# Substitutions in a nanobody directed at 4-hydroxy-4-methyl-2-oxoglutarate aldolase

The site on 4-hydroxy-4-methyl-2-oxoglutarate aldolase posed a problem of mixed chemistry. Its strands and loops placed charged side chains beside nonpolar ones and a glycine-rich stretch, so a binder had to cover hydrophobic surface while compensating polar groups for the water they lost.

Target sequence: MDDFSTCDLCDAHKDAGDGGEFRVLPPVFTSYGGRVRFAGPASTVKCHEDNSLVKAALDEPGRGRVLVVDGGGSRRRALVGGNLAAAAARNGWAGLVVDGAVRDLAELAACDVGIRALAAMPMPTVKRNEGQRDLPVQVQGVRVAPGEWVVADEDGIVVMPARP

Starting nanobody: QVQLVETGGGLVQPGGSLRLSCTASGFRLKWWSMYWVRQAPGKGLEWLSEIEPEDDKTSYADSVKGRFTISRDNAKNTLYLQMNSLQPDDTAVYFCAKESPYSPFGSGVMTYWGQGTQVTVSS

Predicted complex (target, then binder):
């Protein structure tokens, strides 16, 4: 378990100026999972209203990784629901950061996994096996490459090139 | 931590060639656009070349097009600049640079620079 805090990490990097590789995600994500605090190396998915690759990733052993889902910010259909949240917890994922919507909020809150997303939306996606995995993604204007570290807590979400 | 280290500079006669290397640590070079820039004595920075992630598309400033070639070896996490037909006005400190994590794709905004390597073209 990591003892890091996003505020402490920000304090450590506040004097590097705006051109550093330490990133703070915009404060537009809400916590939906049963774990508010989580950290791990990024695994990435790019998709548009299709959670096929999100499911494929979460069905694998998580090994303490954070799945970063670039859904393009679409709130039209939920990318993650109760079944996927349960799979994430069961398979040892530290958390999810979803640039998109989620559903089944009561079930999400009961899962021992971090879940950050833009909004709740009861309508689910379809599965067309479209998208890309394990490539750099852009989440709310911030680039995240595979293997970069994500840290989330009550105050926000930060991304950095390596484990803090 | 993120670091870029340039090597391969030196003294070369007009018409000669050099290959510069830029070794990256603290991040995976393959995932980012990478750049070569230079600064001649008493001048500002001059963008020279870019190599994009994924499809390895390359771009060049008109001043070096046809003479310089950007490339990378992702297994060694190393960026290269092959410089041919060097002339005295190519004399400069050469830097590699990494794409900003905040920039739109293709915007050319850079966040990290190496220490640079000196190239001197002289008889």
């Amino acid at each position: 378990m990591d003892d890091f805090s996003t505020c402490d990490l920000c304090d450590a990097h506040k004097d590097a100026g705006d051109g550093g590789e330490f990133r703070v995600l915009p404060p537009v994500f809400t916590s939906y999972g049963g774990r508010v605090r989580f950290a791990g190396p990024a695994s990435t998915v790019k998709c548009h209203e299709d959670n096929s690759l999100v499911k494929a990733a979460l069905d694998e052993p998580g090994r303490g990784r954070v799945l970063v889902v670039d859904g393009g910010g679409s709130r039209r259909r939920a990318l993650v629901g109760g079944n996927l949240a349960a799979a994430a917890a069961r398979n040892g994922w530290a958390g999810l950061v979803v640039d998109g919507a989620v559903r089944d909020l009561a079930e999400l809150a009961a899962c021992d996994v971090g879940i950050r997303a833009l909004a709740a939306m009861p309508m689910p996606t379809v599965k067309r096996n479209e998208g890309q995995r394990d490539l750099p993604v852009q989440v709310q204007g911030v680039r995240v490459a595979p293997g970069e570290w994500v840290v989330a807590d009550e105050d926000g979400i930060v991304v950095m090139p390596a484990r803090p | 931590q993120v670091q870029l280290v340039e090597t391969g500079g030196g003294l070369v006669q007009p018409g000669g060639s050099l290959r510069l290397s830029c070794t990256a640590s603290g991040f995976r070079l393959k995932w980012w656009s990478m750049y070569w820039v230079r600064q001649a004595p008493g001048k500002g920075l001059e963008w020279l070349s870019e190599i994009e992630p994924e499809d390895d598309k390359t771009s060049y400033a008109d001043s070096v097009k046809g003479r310089f070639t950007i490339s990378r070896d992702n297994a060694k996490n190393t960026l290269y600049l092959q410089m041919n037909s060097l002339q005295p006005d190519d004399t400069a400190v050469y830097f590699c640079a990494k794409e900003s994590p905040y920039s739109p794709f293709g915007s050319g905004v850079m966040t990290y620079w190496g220490q640079g390597t000196q190239v001197t073209v002289s008889s």

All structures and outcomes described here were computed rather than measured. Numbering is sequential along each chain and follows no antibody scheme. Each round altered the incumbent, the best nanobody so far.

## Round 1: P101L

The predicted interface for P101L was far worse than the incumbent's. Pro101, in the binder's CDR3 loop, had rested against target Glu21 and Arg23 and shared a backbone hydrogen bond with Arg143. The leucine variant could not be placed reliably, perhaps because its branched side chain fitted poorly.

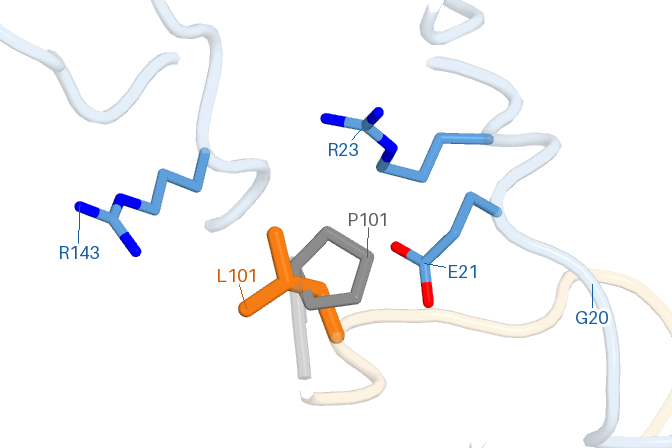
P101L, with the old side chain in gray, the new one in orange, and target Gly20, Glu21, Arg23 and Arg143 in blue. In every panel, a dashed line is a polar contact in that particular model; the text counts only contacts that most of the models share.

## Round 2: F105Y

In the F105Y variant, predicted recognition of the target was intact but no better, so the incumbent stayed. The CDR3 ring, now bearing a hydroxyl, kept its contact with target Arg143 and lost Gln138 at no evident cost.

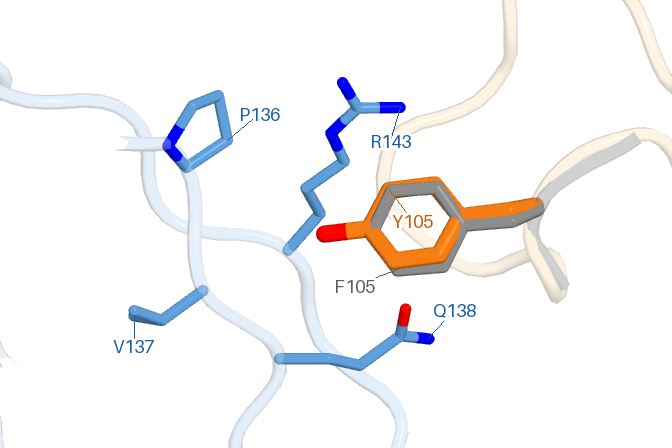
F105Y beside target Pro136, Val137, Gln138 and Arg143.

## Round 3: E54D

In terms of predicted binding, E54D made the nanobody superior to the incumbent and was carried forward. Glu54 in CDR2 had only grazed target Leu135 and Pro136, and the shorter aspartate made no stable contact. The contacts did not explain the gain.

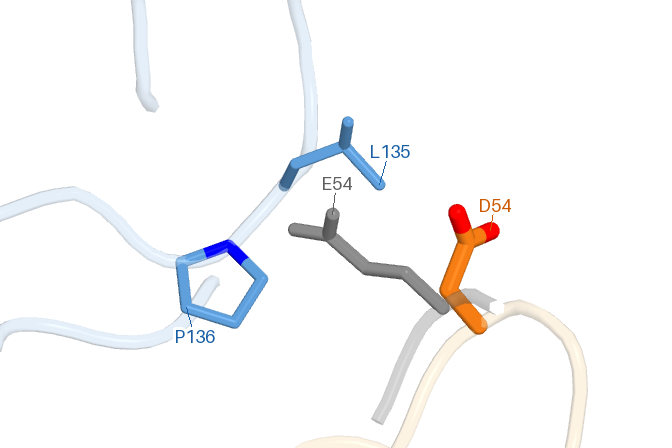
E54D near target Leu135 and Pro136.

## Round 4: K98N

Carrying K98N, the nanobody was predicted to bind far worse than the incumbent. Lys98 in CDR3 had formed a salt bridge with target Glu21. The shorter, neutral asparagine gave no dependable pose, suggesting that this charge pair anchored the loop.

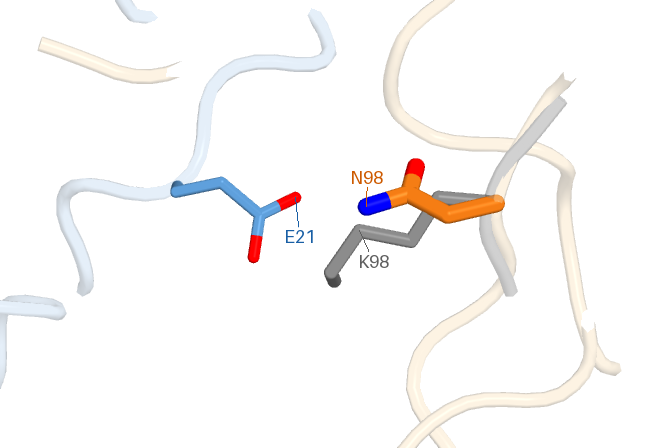
K98N laid onto the earlier design's pose, with target Glu21.

## Round 5: T111Q

Against the incumbent, T111Q was far weaker in modelled binding. Thr111 in CDR3 had hydrogen-bonded to the backbone of target Gly19. No convincing complex emerged with glutamine, which may have been too long for so close an approach.

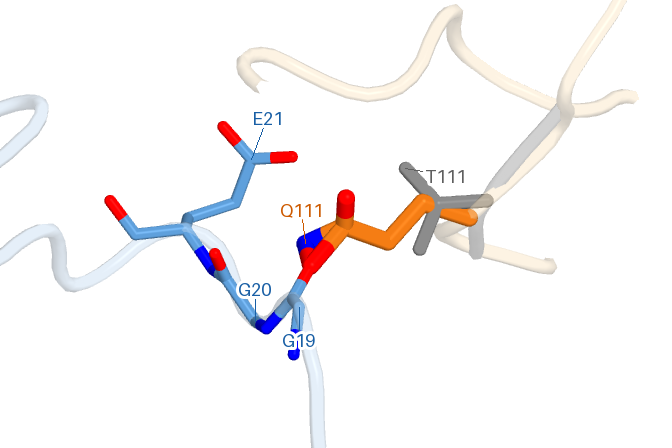
T111Q beside target Gly19, Gly20 and Glu21.

## Round 6: Y102R and F105Y

The computed interface for Y102R with F105Y was far worse than the incumbent's, and its geometry was uncertain. Tyr102 in CDR3 had lain against target Arg23 and Val142 and bonded to the Phe22 backbone, while binder Phe105 covered target Pro136, Val137 and Arg143. The target's arginines may have repelled the new one, although Y102R was never tested alone.

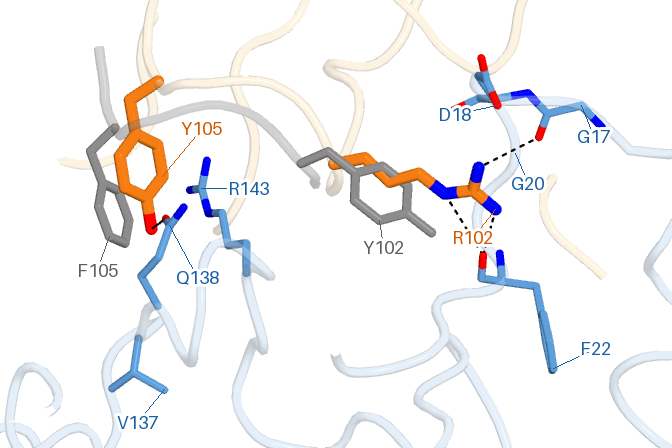
Y102R and F105Y, with target residues including Phe22, Val137 and Arg143.

## Round 7: S103A and Y112L

In the variant combining S103A and Y112L, predicted recognition was better, and both CDR3 substitutions were retained. Ala103 preserved serine's hydrogen bonds to target Gln138 and Arg143, which used the binder's backbone and needed no hydroxyl. Tyr112 had contacted target Gly20 and Glu21 and bonded to the latter's backbone, whereas Leu112 only brushed Glu21. Binder Thr111 gained packing against target Gly19, so the loop may have settled more favorably, but neither substitution could be credited alone.

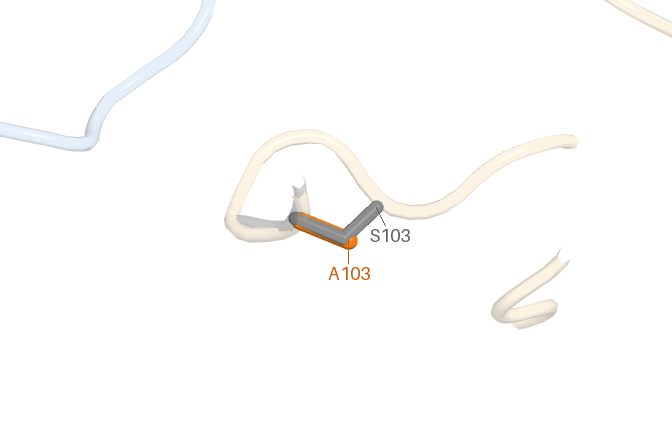
S103A, with no target residue close enough to be drawn.

## Round 8: Y102T and T111D

For expected binding, Y102T with T111D left the nanobody far inferior to the incumbent, without a reliable pose. The pair removed the ring lying against target Arg23 and Val142 and put a carboxylate where threonine had hydrogen-bonded to target Glu21. Lost packing and charge repulsion were both plausible causes.

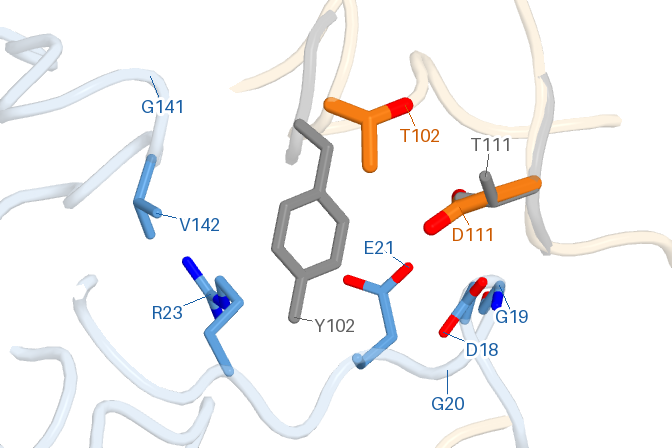
Y102T and T111D laid onto the earlier design's pose, with target residues including Gly19, Glu21, Arg23 and Val142.

## Round 9: F105Y

Carrying F105Y, the nanobody was now predicted to bind worse than the incumbent. Tyrosine retained target Arg143 but lost Pro136 and Val137, and binder Ala103 lost its bond to target Gln138. Unlike in round 2, phenylalanine had been resting on two nonpolar residues, which may have made the added hydroxyl costlier.

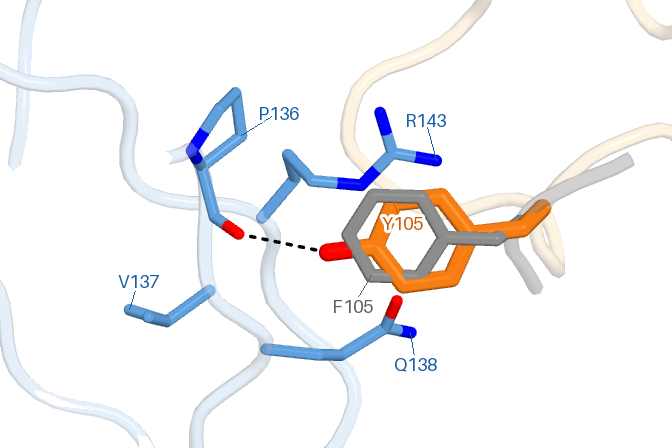
F105Y near target Pro136, Val137, Gln138 and Arg143.

## Round 10: P101A and F105P

Relative to the incumbent, P101A with F105P was weaker in predicted binding. Ala101 kept proline's contacts, but Pro105 reached only target Arg143. Binder Ala103 lost both backbone bonds, although Tyr102 gained a bond to the backbone of target Val24. The new proline possibly distorted the loop, but the two effects were not separated.

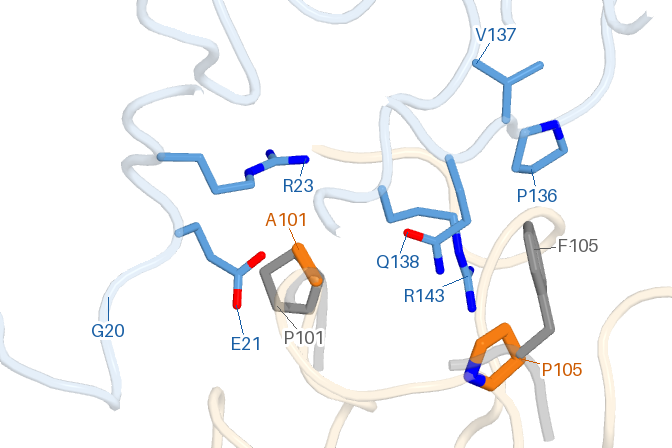
P101A and F105P, with target residues including Arg23, Pro136, Val137 and Arg143.

## Round 11: T111G

The modelled interface for T111G was better than the incumbent's, and the substitution was kept. Glycine gave up threonine's hydrogen bond to target Glu21 and scarcely reached Gly19. However, binder Phe105 gained contact with target Gln138, and binder Leu112 with target Asp18. Removing the side chain may have let CDR3 seat more closely elsewhere.

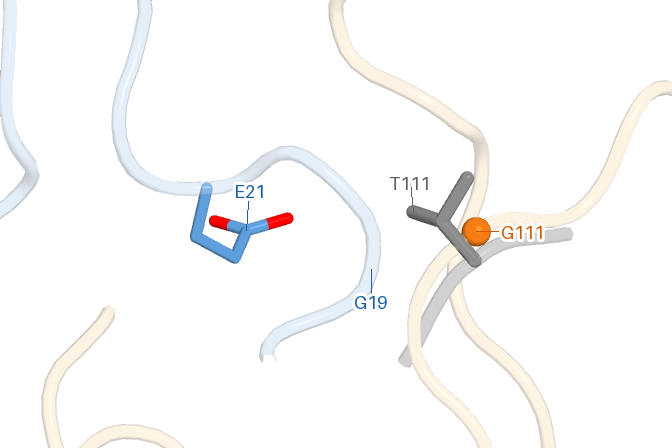
T111G beside target Gly19 and Glu21.

## Round 12: G26F and P101Y

With G26F and P101Y, predicted recognition was poorer than the incumbent's. Position 26 in CDR1 only skimmed target Pro161 before and after. Tyr101 reached target Asp18 and bonded to the Phe22 backbone, but binder Tyr102 lost target Gly20 and Arg23, and binder Leu112 lost target Asp18. The larger ring at 101 may have displaced its neighbors, though G26F could also have contributed.

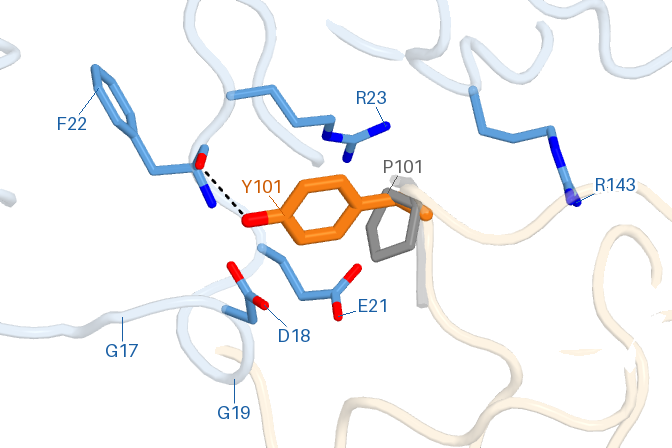
P101Y, with target residues including Asp18, Phe22 and Arg23.

## Round 13: P101W and F105Q

In terms of computed binding, P101W with F105Q made the nanobody inferior to the incumbent. Trp101 bonded to the backbone of target Gly20 and lay against Glu21, Arg23 and Val142, while binder Tyr102 lost its packing. Gln105 retained only target Arg143. Crowding at 101 and the missing ring at 105 may both have mattered.

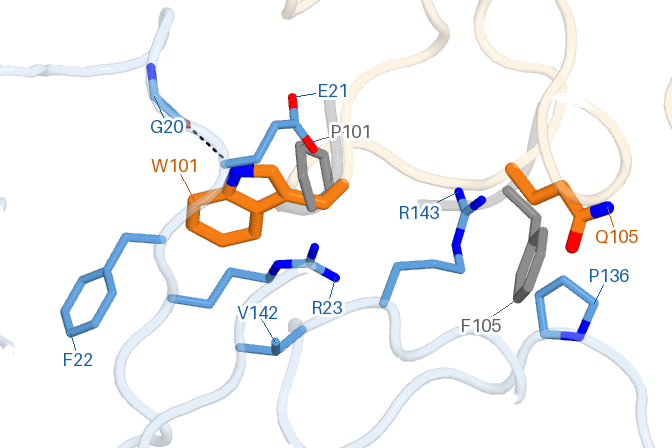
P101W and F105Q, with target residues including Gly20, Arg23, Val142 and Arg143.

## Round 14: A103V and G111P

Carrying A103V and G111P, the nanobody was expected to bind far worse than the incumbent, and its placement was unresolved. Ala103 had supplied backbone bonds to target Gln138 and Arg143, and Gly111 had sat near target Gly19. Branched valine and cyclic proline both restrict the backbone, so either might have disrupted the loop.

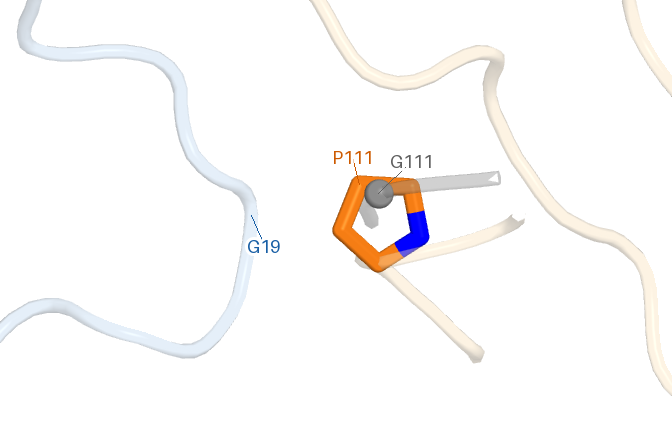
G111P beside target Gly19.

## Round 15: P101A and G111D

Compared with the incumbent, P101A with G111D was far weaker in predicted binding and gave no trustworthy pose. Alanine removed the ring that had met target Gly20, Glu21 and Arg23, while aspartate brought negative charge toward the target's acidic loop. Repulsion would also fit round 8, although neither round isolated it.

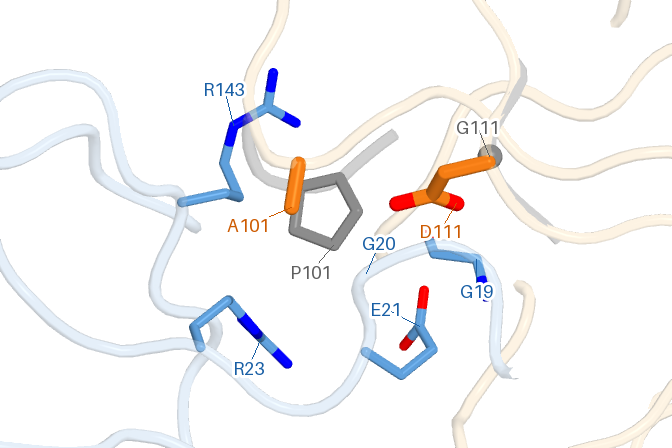
P101A and G111D laid onto the earlier design's pose, with target Gly19, Gly20, Glu21, Arg23 and Arg143.

## Round 16: P101A and Y102T

The predicted interface for P101A with Y102T was far worse than the incumbent's. Thr102 made only glancing contacts, and binder positions 101 and 103 lost their backbone bonds. Framework Val2 left target Glu21, although binder Trp31 gained a bond to target Arg143. Shrinking both side chains apparently loosened the whole CDR3 segment.

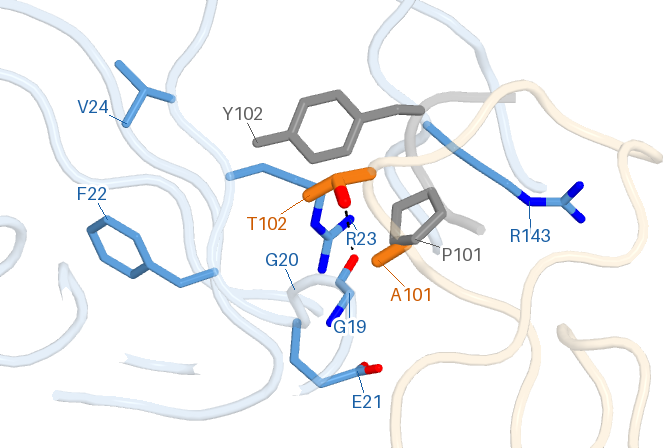
P101A and Y102T, with target residues including Gly20, Phe22, Arg23 and Arg143.

## The resulting design and the target's preferences

The best design came from round 11 and carried E54D, S103A, T111G and Y112L. It was predicted to bind far better than the starting nanobody, with a confidently modelled interface.

Final sequence: QVQLVETGGGLVQPGGSLRLSCTASGFRLKWWSMYWVRQAPGKGLEWLSEIEPDDDKTSYADSVKGRFTISRDNAKNTLYLQMNSLQPDDTAVYFCAKESPYAPFGSGVMGLWGQGTQVTVSS

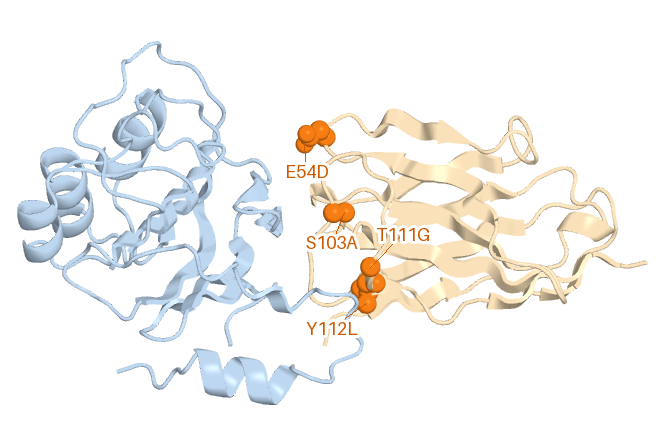
The final complex, with the target in pale blue, the binder in pale orange, and side chains differing from the start as orange spheres.

The predictions favored an interface carried mainly by CDR3, with Lys98 and Glu99 pairing with target Glu21 and Arg143, respectively. They favored compact Pro101 and Ala103, whose backbones bonded to the target, aromatic Tyr102 against target Arg23 and Val142, and nonpolar Phe105 across target Pro136 to Gln138. Binder Val2 and the CDR1 residues Trp31 and Trp32 added packing but, like Glu99, were never varied.

At the binder's periphery, the predictions preferred aspartate at 54, glycine at 111, and leucine at 112 in combination with Ala103. They disfavored losing the charge at 98, enlarging 101 or 111, and adding a hydroxyl to Phe105 once it lay on nonpolar surface. On the evidence of paired substitutions only, they also argued against removing the aromatic rings at 102 and 105, stiffening the backbone around 103 and 111, or placing an acid at 111.